Mutating a helical minibinder against a PadR family regulator

The starting design was a 76-residue minibinder of two helices, set against a PadR family transcriptional regulator from Enterobacterales. Every structure and effect described here came from computational prediction, and none was confirmed by experiment.

Target sequence: MAMFNPFDDEDETCFHMAGRHHGGPFGAGRGGRGDFFGNGGRPTFLRGRKFSADELQLLLLALLEENASYGYELIKRLDEKSAGFYKPSPGVVYPALTWLEDVGYVTVTQEGTRKRYALAAEGTAWLAENRAMADAIMARLDHFAQQMNTMTEAMREAPTDFDPALRDAVAELRHQIHARHQSDPEVQRQMVTVLQTAIEALKKLPL

Starting binder sequence: SKKIRRELQDIIAENEQELPNLFKEEALVVQEVEEAMDEGDSEELEEKEDELEDVMEEIQSTKKFLKMFKRALAAL

Predicted starting complex, target first:
């Protein structure tokens, strides 16, 4: 019980959910994947945690309506707004931003080594025409954030008898393992041996 | 608290109700893939195979999400 960490699994479900989509309203073509913009197929908005390309485009416009941003900041803002549920990869977000620039919905200003995106007049008009859909997408993101916040509060309420020193030792162990996860195979085999030795020693302790 | 436990139970129930609908969707898309193969429509086949992959990924992510929330509930 006291060792609970719901994020210990190495699942990157949130990132993978954002990385697979067919394109926006302009790129969907015949569309085996539906969206609520009338491209045919089944609306992905209703199928759970995945955002279609069209949904991502509206989401990015809604974020830029709040504040102009760099591309990496938009990724961070999505992560923060969803309380960690949705953090799309740069490979999903930057092509969407390029498309929005190409159609004239956002403007780009070079600031040093980075591009700053801002909502353009045409993008404001498009967002206004699609306000109900944009609001629904934002509400869905908020719903996911509420679920993740409940998880966080459950973790704080979970009983733990861990001595702070034990907790800190476990955290440091995880850090040292992660620091070496891309090491050569011999180092990784040595890490397995170290961990197995530690596990066997722990098994000898009284319950 | 009882409030947090109830909220976790509601979240789990919501996602458990979603799984049967996703399985029904998967079955429908599998049928559409088979129909596209039988008709020899390679463009439609590619589109339906992509759709199938998307549905399968959504099922997997829903199962992982349920696993996370069930572990959180058990910890309380």
């Amino acid at each position: 019980m006291a060792m609970f960490n719901p994020f210990d699994d190495e699942d990157e479900t949130c990132f993978h959910m954002a990385g697979r989509h067919h394109g926006g309203p302009f790129g969907a073509g015949r569309g085996g994947r539906g969206d609520f913009f009338g491209n045919g197929g089944r609306p992905t908005f209703l199928r759970g945690r995945k955002f279609s390309a069209d949904e991502l485009q509206l989401l990015l416009l809604a974020l830029l309506e709040e504040n102009a941003s760099y591309g990496y900041e938009l990724i961070k803002r999505l992560d923060e707004k969803s309380a960690g549920f949705y953090k799309p990869s740069p490979g999903v977000v930057y092509p969407a931003l390029t498309w929005l620039e190409d159609v004239g919905y956002v403007t780009v200003t070079q600031e040093g080594t980075r591009k700053r995106y801002a909502l353009a007049a045409e993008g404001t008009a498009w967002l206004a025409e699609n306000r109900a859909m944009a609001d629904a997408i934002m509400a869905r993101l908020d719903h996911f954030a509420q679920q993740m916040n409940t998880m966080t509060e459950a973790m704080r309420e979970a009983p733990t008898d861990f001595d702070p020193a034990l907790r800190d030792a476990v955290a440091e162990l995880r850090h040292q393992i992660h620091a070496r996860h891309q090491s050569d195979p011999e180092v990784q085999r040595q890490m397995v041996t170290v961990l197995q030795t530690a596990i066997e020693a722990l098994k000898k302790l009284p319950l | 608290s009882k409030k947090i436990r109830r909220e976790l139970q509601d979240i789990i129930a919501e996602n458990e109700q979603e799984l049967p609908n996703l399985f029904k969707e998967e079955a429908l898309v599998v049928q559409e893939v088979e129909e596209a193969m039988d008709e020899g429509d390679s463009e439609e086949l590619e589109e339906k195979e992509d759709e199938l992959e998307d549905v399968m990924e959504e099922i997997q992510s829903t199962k992982k999400f349920l696993k996370m929330f069930k572990r959180a509930l058990a910890a309380l």

At one end of the binder, I4, L8, I11, F65, M68, F69 and L76 rested against the target's helical stretch from Q147 to E157, while the binder's E14 and N15 hydrogen-bonded nearby. Farther along, acidic binder residues paired with the target's R30, R42, R47, R49 and K50. This design served as the first lead, and each variant was built from the current lead and compared with it.

When R to Y at position 71 was introduced, predicted binding stayed about the same. On the binder's second helix, arginine had lain against target F4 and formed a salt bridge with target D9. Tyrosine gave up the charge pair but touched target F4 and M155 in a shifted pose, apparently an even trade. The mutation was not kept.

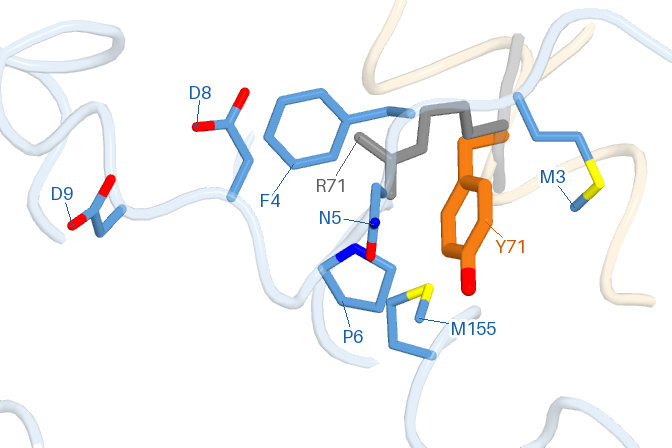
R to Y at position 71 near target F4, D9 and M155, with the old side chain gray, the new one orange and target residues blue. Each close-up shows one of several predicted models, with close polar atoms joined by dashes; a bond that most other predictions lack is treated as absent in the text.

After S to N at position 1 and I to L at position 11, predicted affinity was much lower. The backbone of binder S1 had hydrogen-bonded to target E157, and I11 had fitted against target Q147 and T150. The variant could not be docked with confidence, so neither mutation could be singled out, and both were dropped.

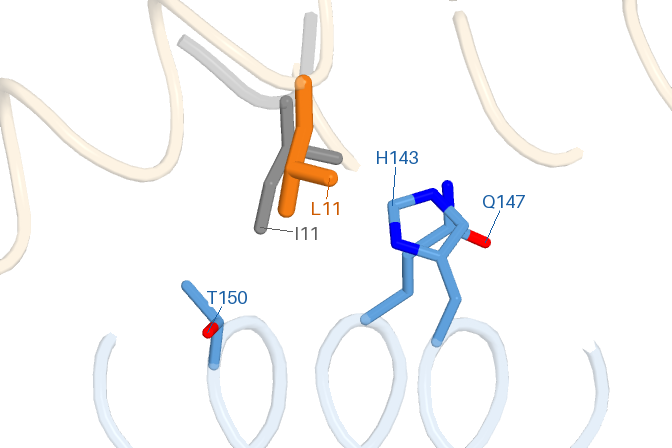
I to L at position 11, with target H143, Q147 and T150.

E to D at position 14 with F to E at position 65 gave a far worse predicted binder, which was discarded. Binder E14 had hydrogen-bonded to target H143 and Q147, and F65 had nestled among target R49, F85 and Q147. No reliable pose emerged. Shortening the acid and putting a charge in place of a packed ring were both plausible causes.

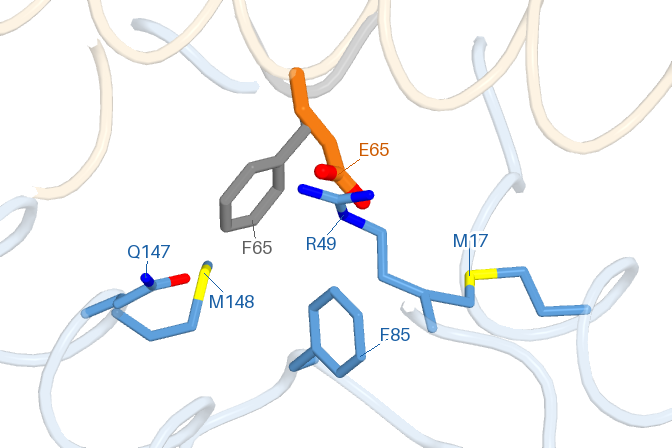
F to E at position 65, laid onto the earlier pose, with target R49, F85 and Q147.

For the variant with E to W at position 25 and D to Q at position 54, computed affinity held steady. The binder's E25 and D54 had formed salt bridges with target R47 and K50. Tryptophan instead lay against target R42 and P43, and glutamine only grazed target H21. New packing may have offset the lost charge pairs, and the lead was unchanged.

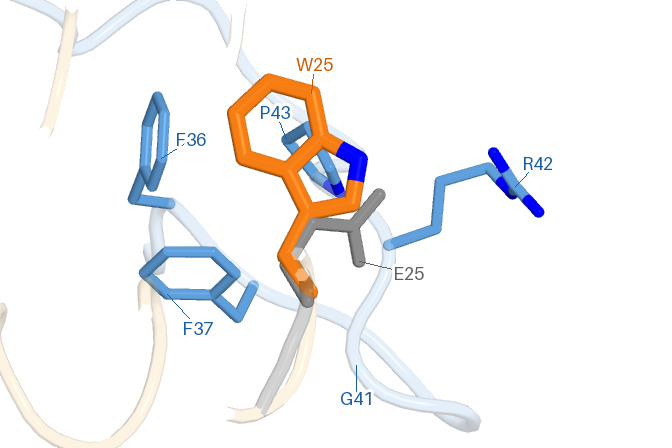
E to W at position 25, with the old binder laid onto the new pose, near target R42 and P43.

With S to H at position 1 and I to S at position 11, affinity was estimated to be lower than that of the current lead. No dependable pose was found, and the pair was dropped. Serine offers little of the nonpolar surface that isoleucine had presented to target Q147 and T150, but position 1 had again changed alongside it, leaving the cause unresolved.

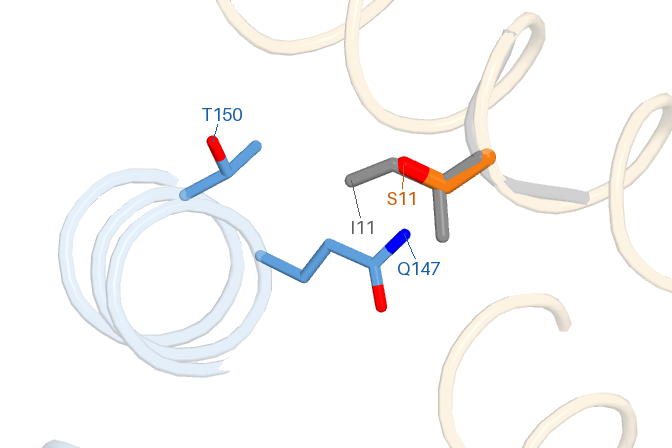
I to S at position 11, laid onto the earlier pose, with target Q147 and T150.

After E to D at position 43 and E to S at position 47, modelled affinity was unchanged. Both glutamates, early in the second helix, had paired with target R30, and neither replacement kept a consistent contact. Those salt bridges thus seemed dispensable, as solvent-exposed ones often are. The mutations were not retained.

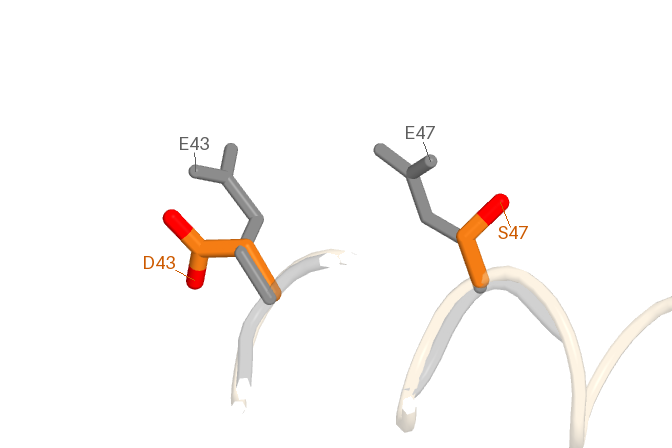
E to S at position 47 and E to D at position 43, with the old binder laid onto the new pose and no target residue close enough to draw.

When E to N at position 58 was introduced, predicted binding improved. Glutamate, midway along the second helix, had touched target R47 and hydrogen-bonded to the backbone of G48. Asparagine bonded to the backbone of target R47, R49 and K50 and fitted against G48 and K50. An amide both donates and accepts hydrogen bonds, which probably suited this loop's exposed backbone. As the pose adjusted, binder D50 also reached target H22, and binder V55 met target L46. This variant became the current lead.

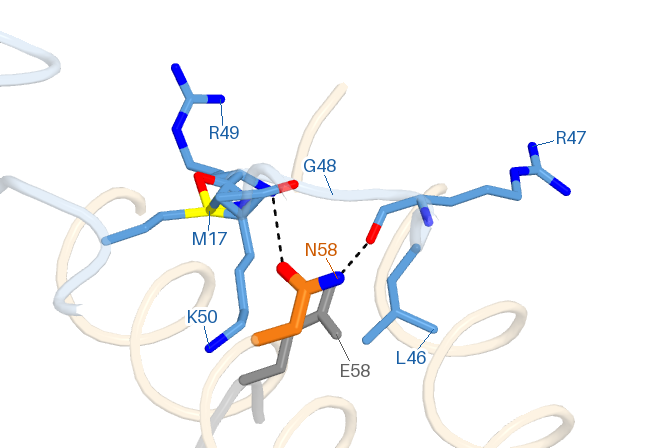
E to N at position 58, with target R47, G48, R49 and K50.

After E to H at position 14 and E to Q at position 25, computed affinity was much lower, and no trustworthy pose remained. In the lead, binder E25 only brushed target L46, whereas E14 hydrogen-bonded to target H143 and Q147. Position 14 was therefore the likelier cause, although it was not tested alone. Both mutations were discarded.

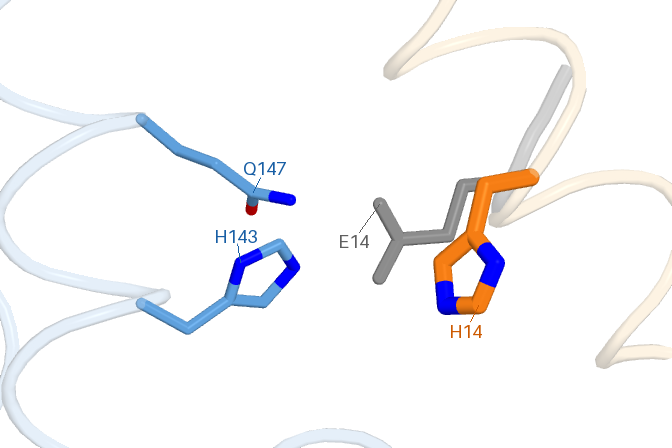
E to H at position 14, laid onto the earlier pose, with target H143 and Q147.

E to D at both positions 25 and 51 gave a better predicted binder. Each mutation kept the charge and shortened the side chain by one carbon. Binder D25 formed a salt bridge with target R47, where glutamate had merely skimmed L46, while D51 lost its predecessor's bridge to target R42. The shifted pose also gave up the recent contacts with target H22 and L46. The new bridge may have helped, but the credit could not be divided, and both mutations were carried forward.

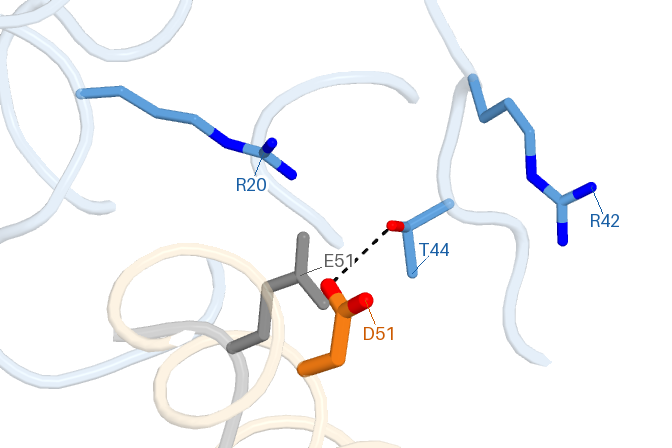
E to D at position 51, with target R20, R42 and T44.

For the variant with E to L at position 53, predicted affinity held steady. Neither side chain made a lasting contact from this site on the second helix, so the added hydrophobic surface apparently had no partner. The lead kept its glutamate.

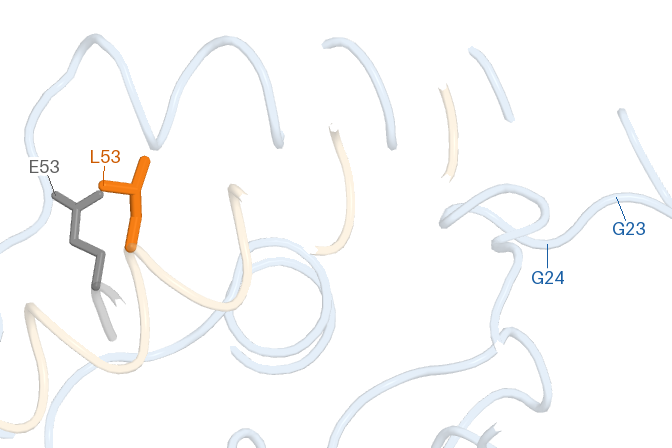
E to L at position 53, with target G23 and G24.

With S to Y at position 61, affinity was estimated to be close to that of the current lead. Serine had scarcely reached target R49, whereas the large ring lay against target F15, M17 and K50. The pose moved and binder D50 left target H21, but the contacts did not clearly explain why the extra packing brought no gain. Serine stayed.

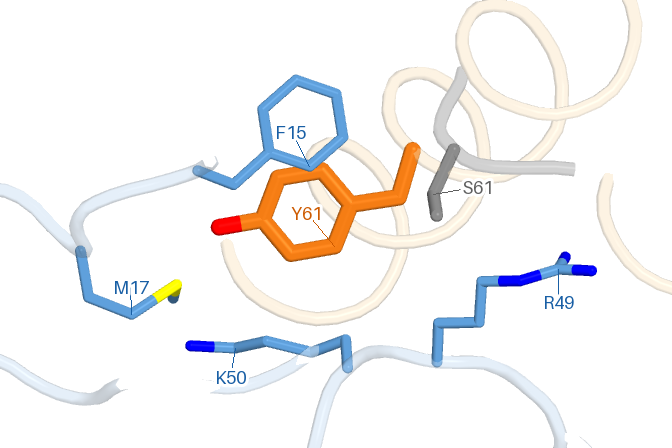
S to Y at position 61, with target F15, M17, R49 and K50.

After F to Y at position 65 and M to Q at position 68, modelled affinity was improved. Tyrosine kept the phenylalanine's place among target R49, F85 and M148, and glutamine lay against target M151 as methionine had. Both added polarity while roughly preserving shape. In the adjusted pose, binder E32 paired with target R42, though the largely unchanged local contacts left the gain unexplained. The variant became the current lead.

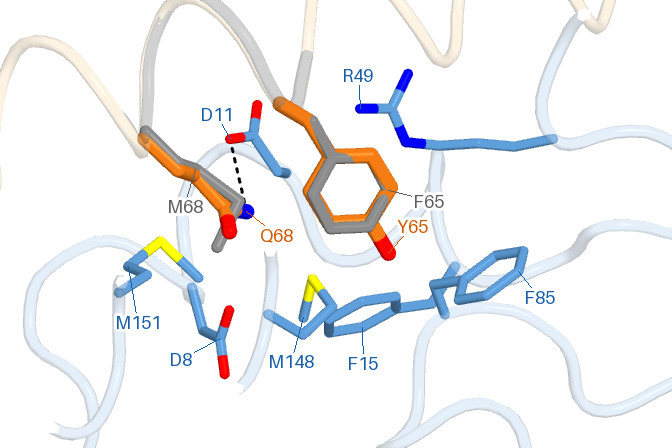
F to Y at position 65 and M to Q at position 68, with the old binder laid onto the new pose, near target R49, F85, M148 and M151.

When E to I at position 14 and F to Y at position 69 were introduced, predicted binding weakened. Isoleucine could not make the glutamate's hydrogen bonds to target H143 and Q147. Tyrosine kept the ring's packing against target Q147 and M151 and added a hydrogen bond to Q147, but binder Q68 lost touch with target M151. Suspicion again fell on position 14, without proof, and the pair was dropped.

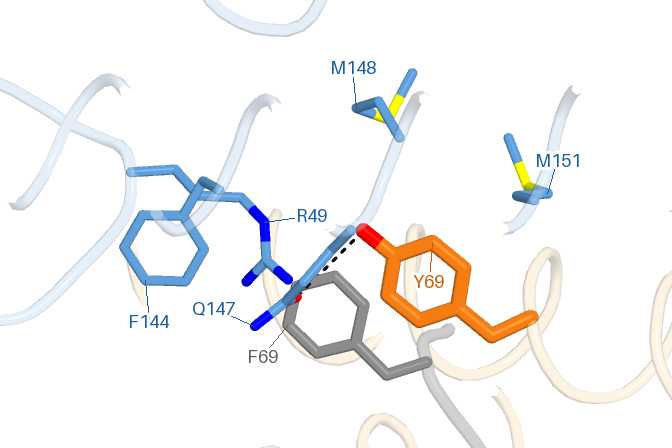
F to Y at position 69, with target F144, Q147, M148 and M151.

After N to I at position 15, computed affinity was much lower. This asparagine on the first helix had hydrogen-bonded to target R49 and Q147, linking the target's basic loop to its helix. The variant had no credible pose and was discarded. Because the mutation stood alone, it suggested that a branched, nonpolar side chain could not replace the amide here.

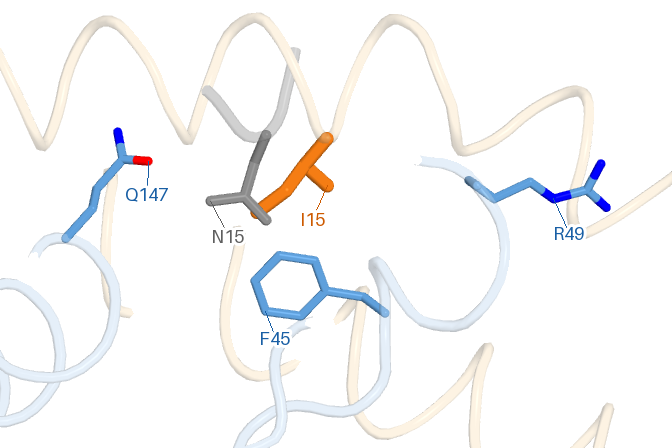
N to I at position 15, with target F45, R49 and Q147.

N to H at position 15 with K to A at position 67 gave a worse predicted binder. Histidine kept the hydrogen bond to target R49 but lost the one to Q147, and binder L8 slipped off target A154. Position 67 had no regular contact before or after, so the bulkier ring's incomplete bonding was the more likely cause. Neither mutation was kept.

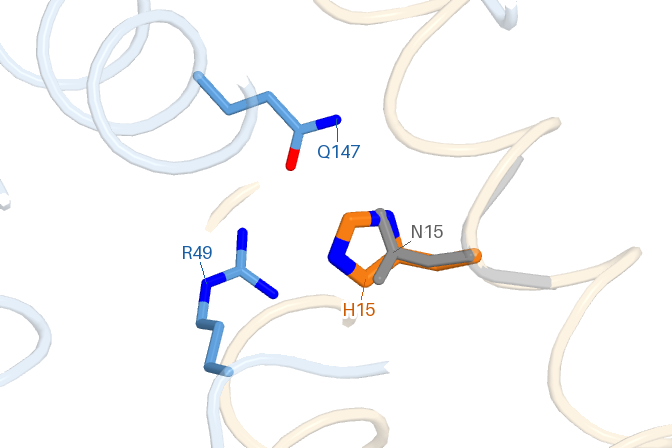
N to H at position 15, with the old binder laid onto the new pose, near target R49 and Q147.

For the variant with E to D at position 53 and Y to P at position 65, modelled affinity declined sharply. Position 53 still had no stable partner. Proline touched target F85 but lost the tyrosine's contacts with R49 and M148, and binder E18 and L22 came away from target R47. Proline lacks the backbone hydrogen that a helix needs, so it may have both distorted the helix and left a gap. The lead stood.

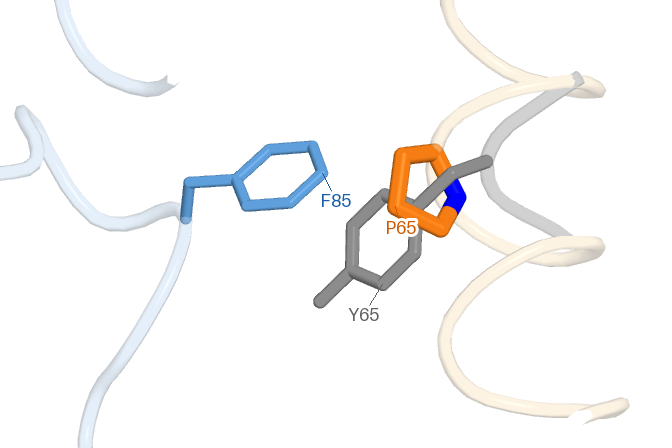
Y to P at position 65, with the old binder laid onto the new pose, near target F85.

With E to A at position 43 and D to Y at position 51, affinity was estimated to be far lower than that of the current lead. Position 43 was peripheral in both designs. Binder D51 had paired with target R42 in this lead, whereas tyrosine reached target R47 and R49. In the altered pose, binder N15 lost its hydrogen bonds and E18 switched from target R47 to R42. The ring may have gained local contacts at the expense of more valuable ones, and the variant was dropped.

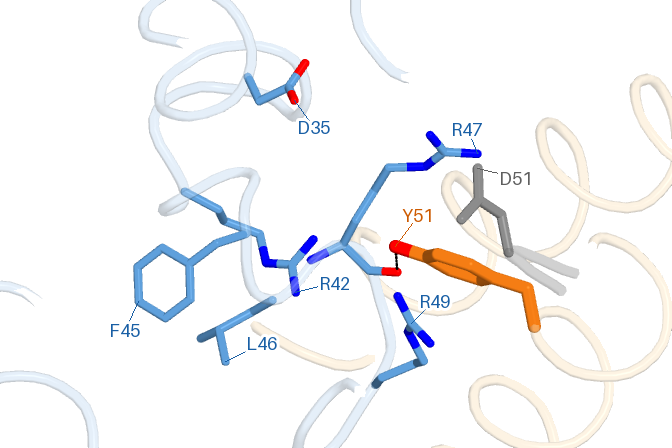
D to Y at position 51, with target R42, R47 and R49.

After E to D at position 18 and K to T at position 70, predicted affinity was unchanged. The shorter acid no longer reached target R47, and position 70 remained without a steady partner. Binder E32 and D54 also lost their bridges to target R42 and K50, again suggesting that individual charge pairs were expendable. The mutations were not adopted.

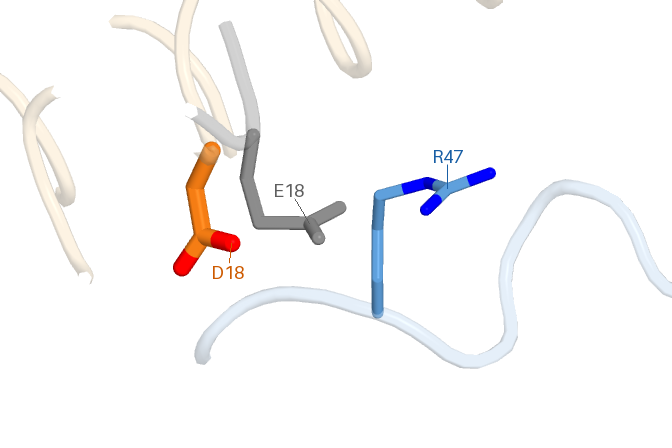
E to D at position 18, with target R47.

The best design overall carried E to D at positions 25 and 51, E to N at position 58, F to Y at position 65 and M to Q at position 68. Its interface was modelled with confidence, and it was predicted to bind far better than the starting design.

Final binder sequence: SKKIRRELQDIIAENEQELPNLFKDEALVVQEVEEAMDEGDSEELEEKEDDLEDVMENIQSTKKYLKQFKRALAAL

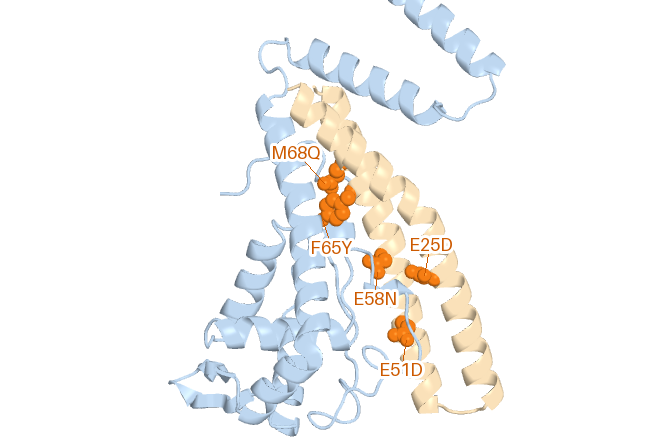
The final complex, with the target pale blue, the binder pale orange and side chains that differ from the start as orange spheres.

For this target, the predictions favored a binder that joined packing on the helical stretch from Q147 to E157 with hydrogen bonds to the basic loop. Binder I4, L8, I11, F69 and L76 supplied nonpolar packing, though none was tested alone, and position 65 suited an aromatic ring against target R49, F85 and M148, with glutamine accepted nearby at position 68. The clearest preferences were for asparagine at position 15, bridging target R49 and Q147, and asparagine at position 58, gripping the loop's backbone. Glutamate at position 14 also appeared important, since every variant that replaced it scored worse. Acids facing target R42, R47 and K50, including the paired aspartates at positions 25 and 51, complemented the loop's charge, although several salt bridges could be lost without predicted cost.

The predictions argued against nonpolar replacements at positions 14 and 15, an acid or proline at position 65, and a bulky ring at position 51, with only isoleucine at position 15 tested in isolation. Extra hydrophobic surface at positions 53, 61 and 71 brought no predicted benefit.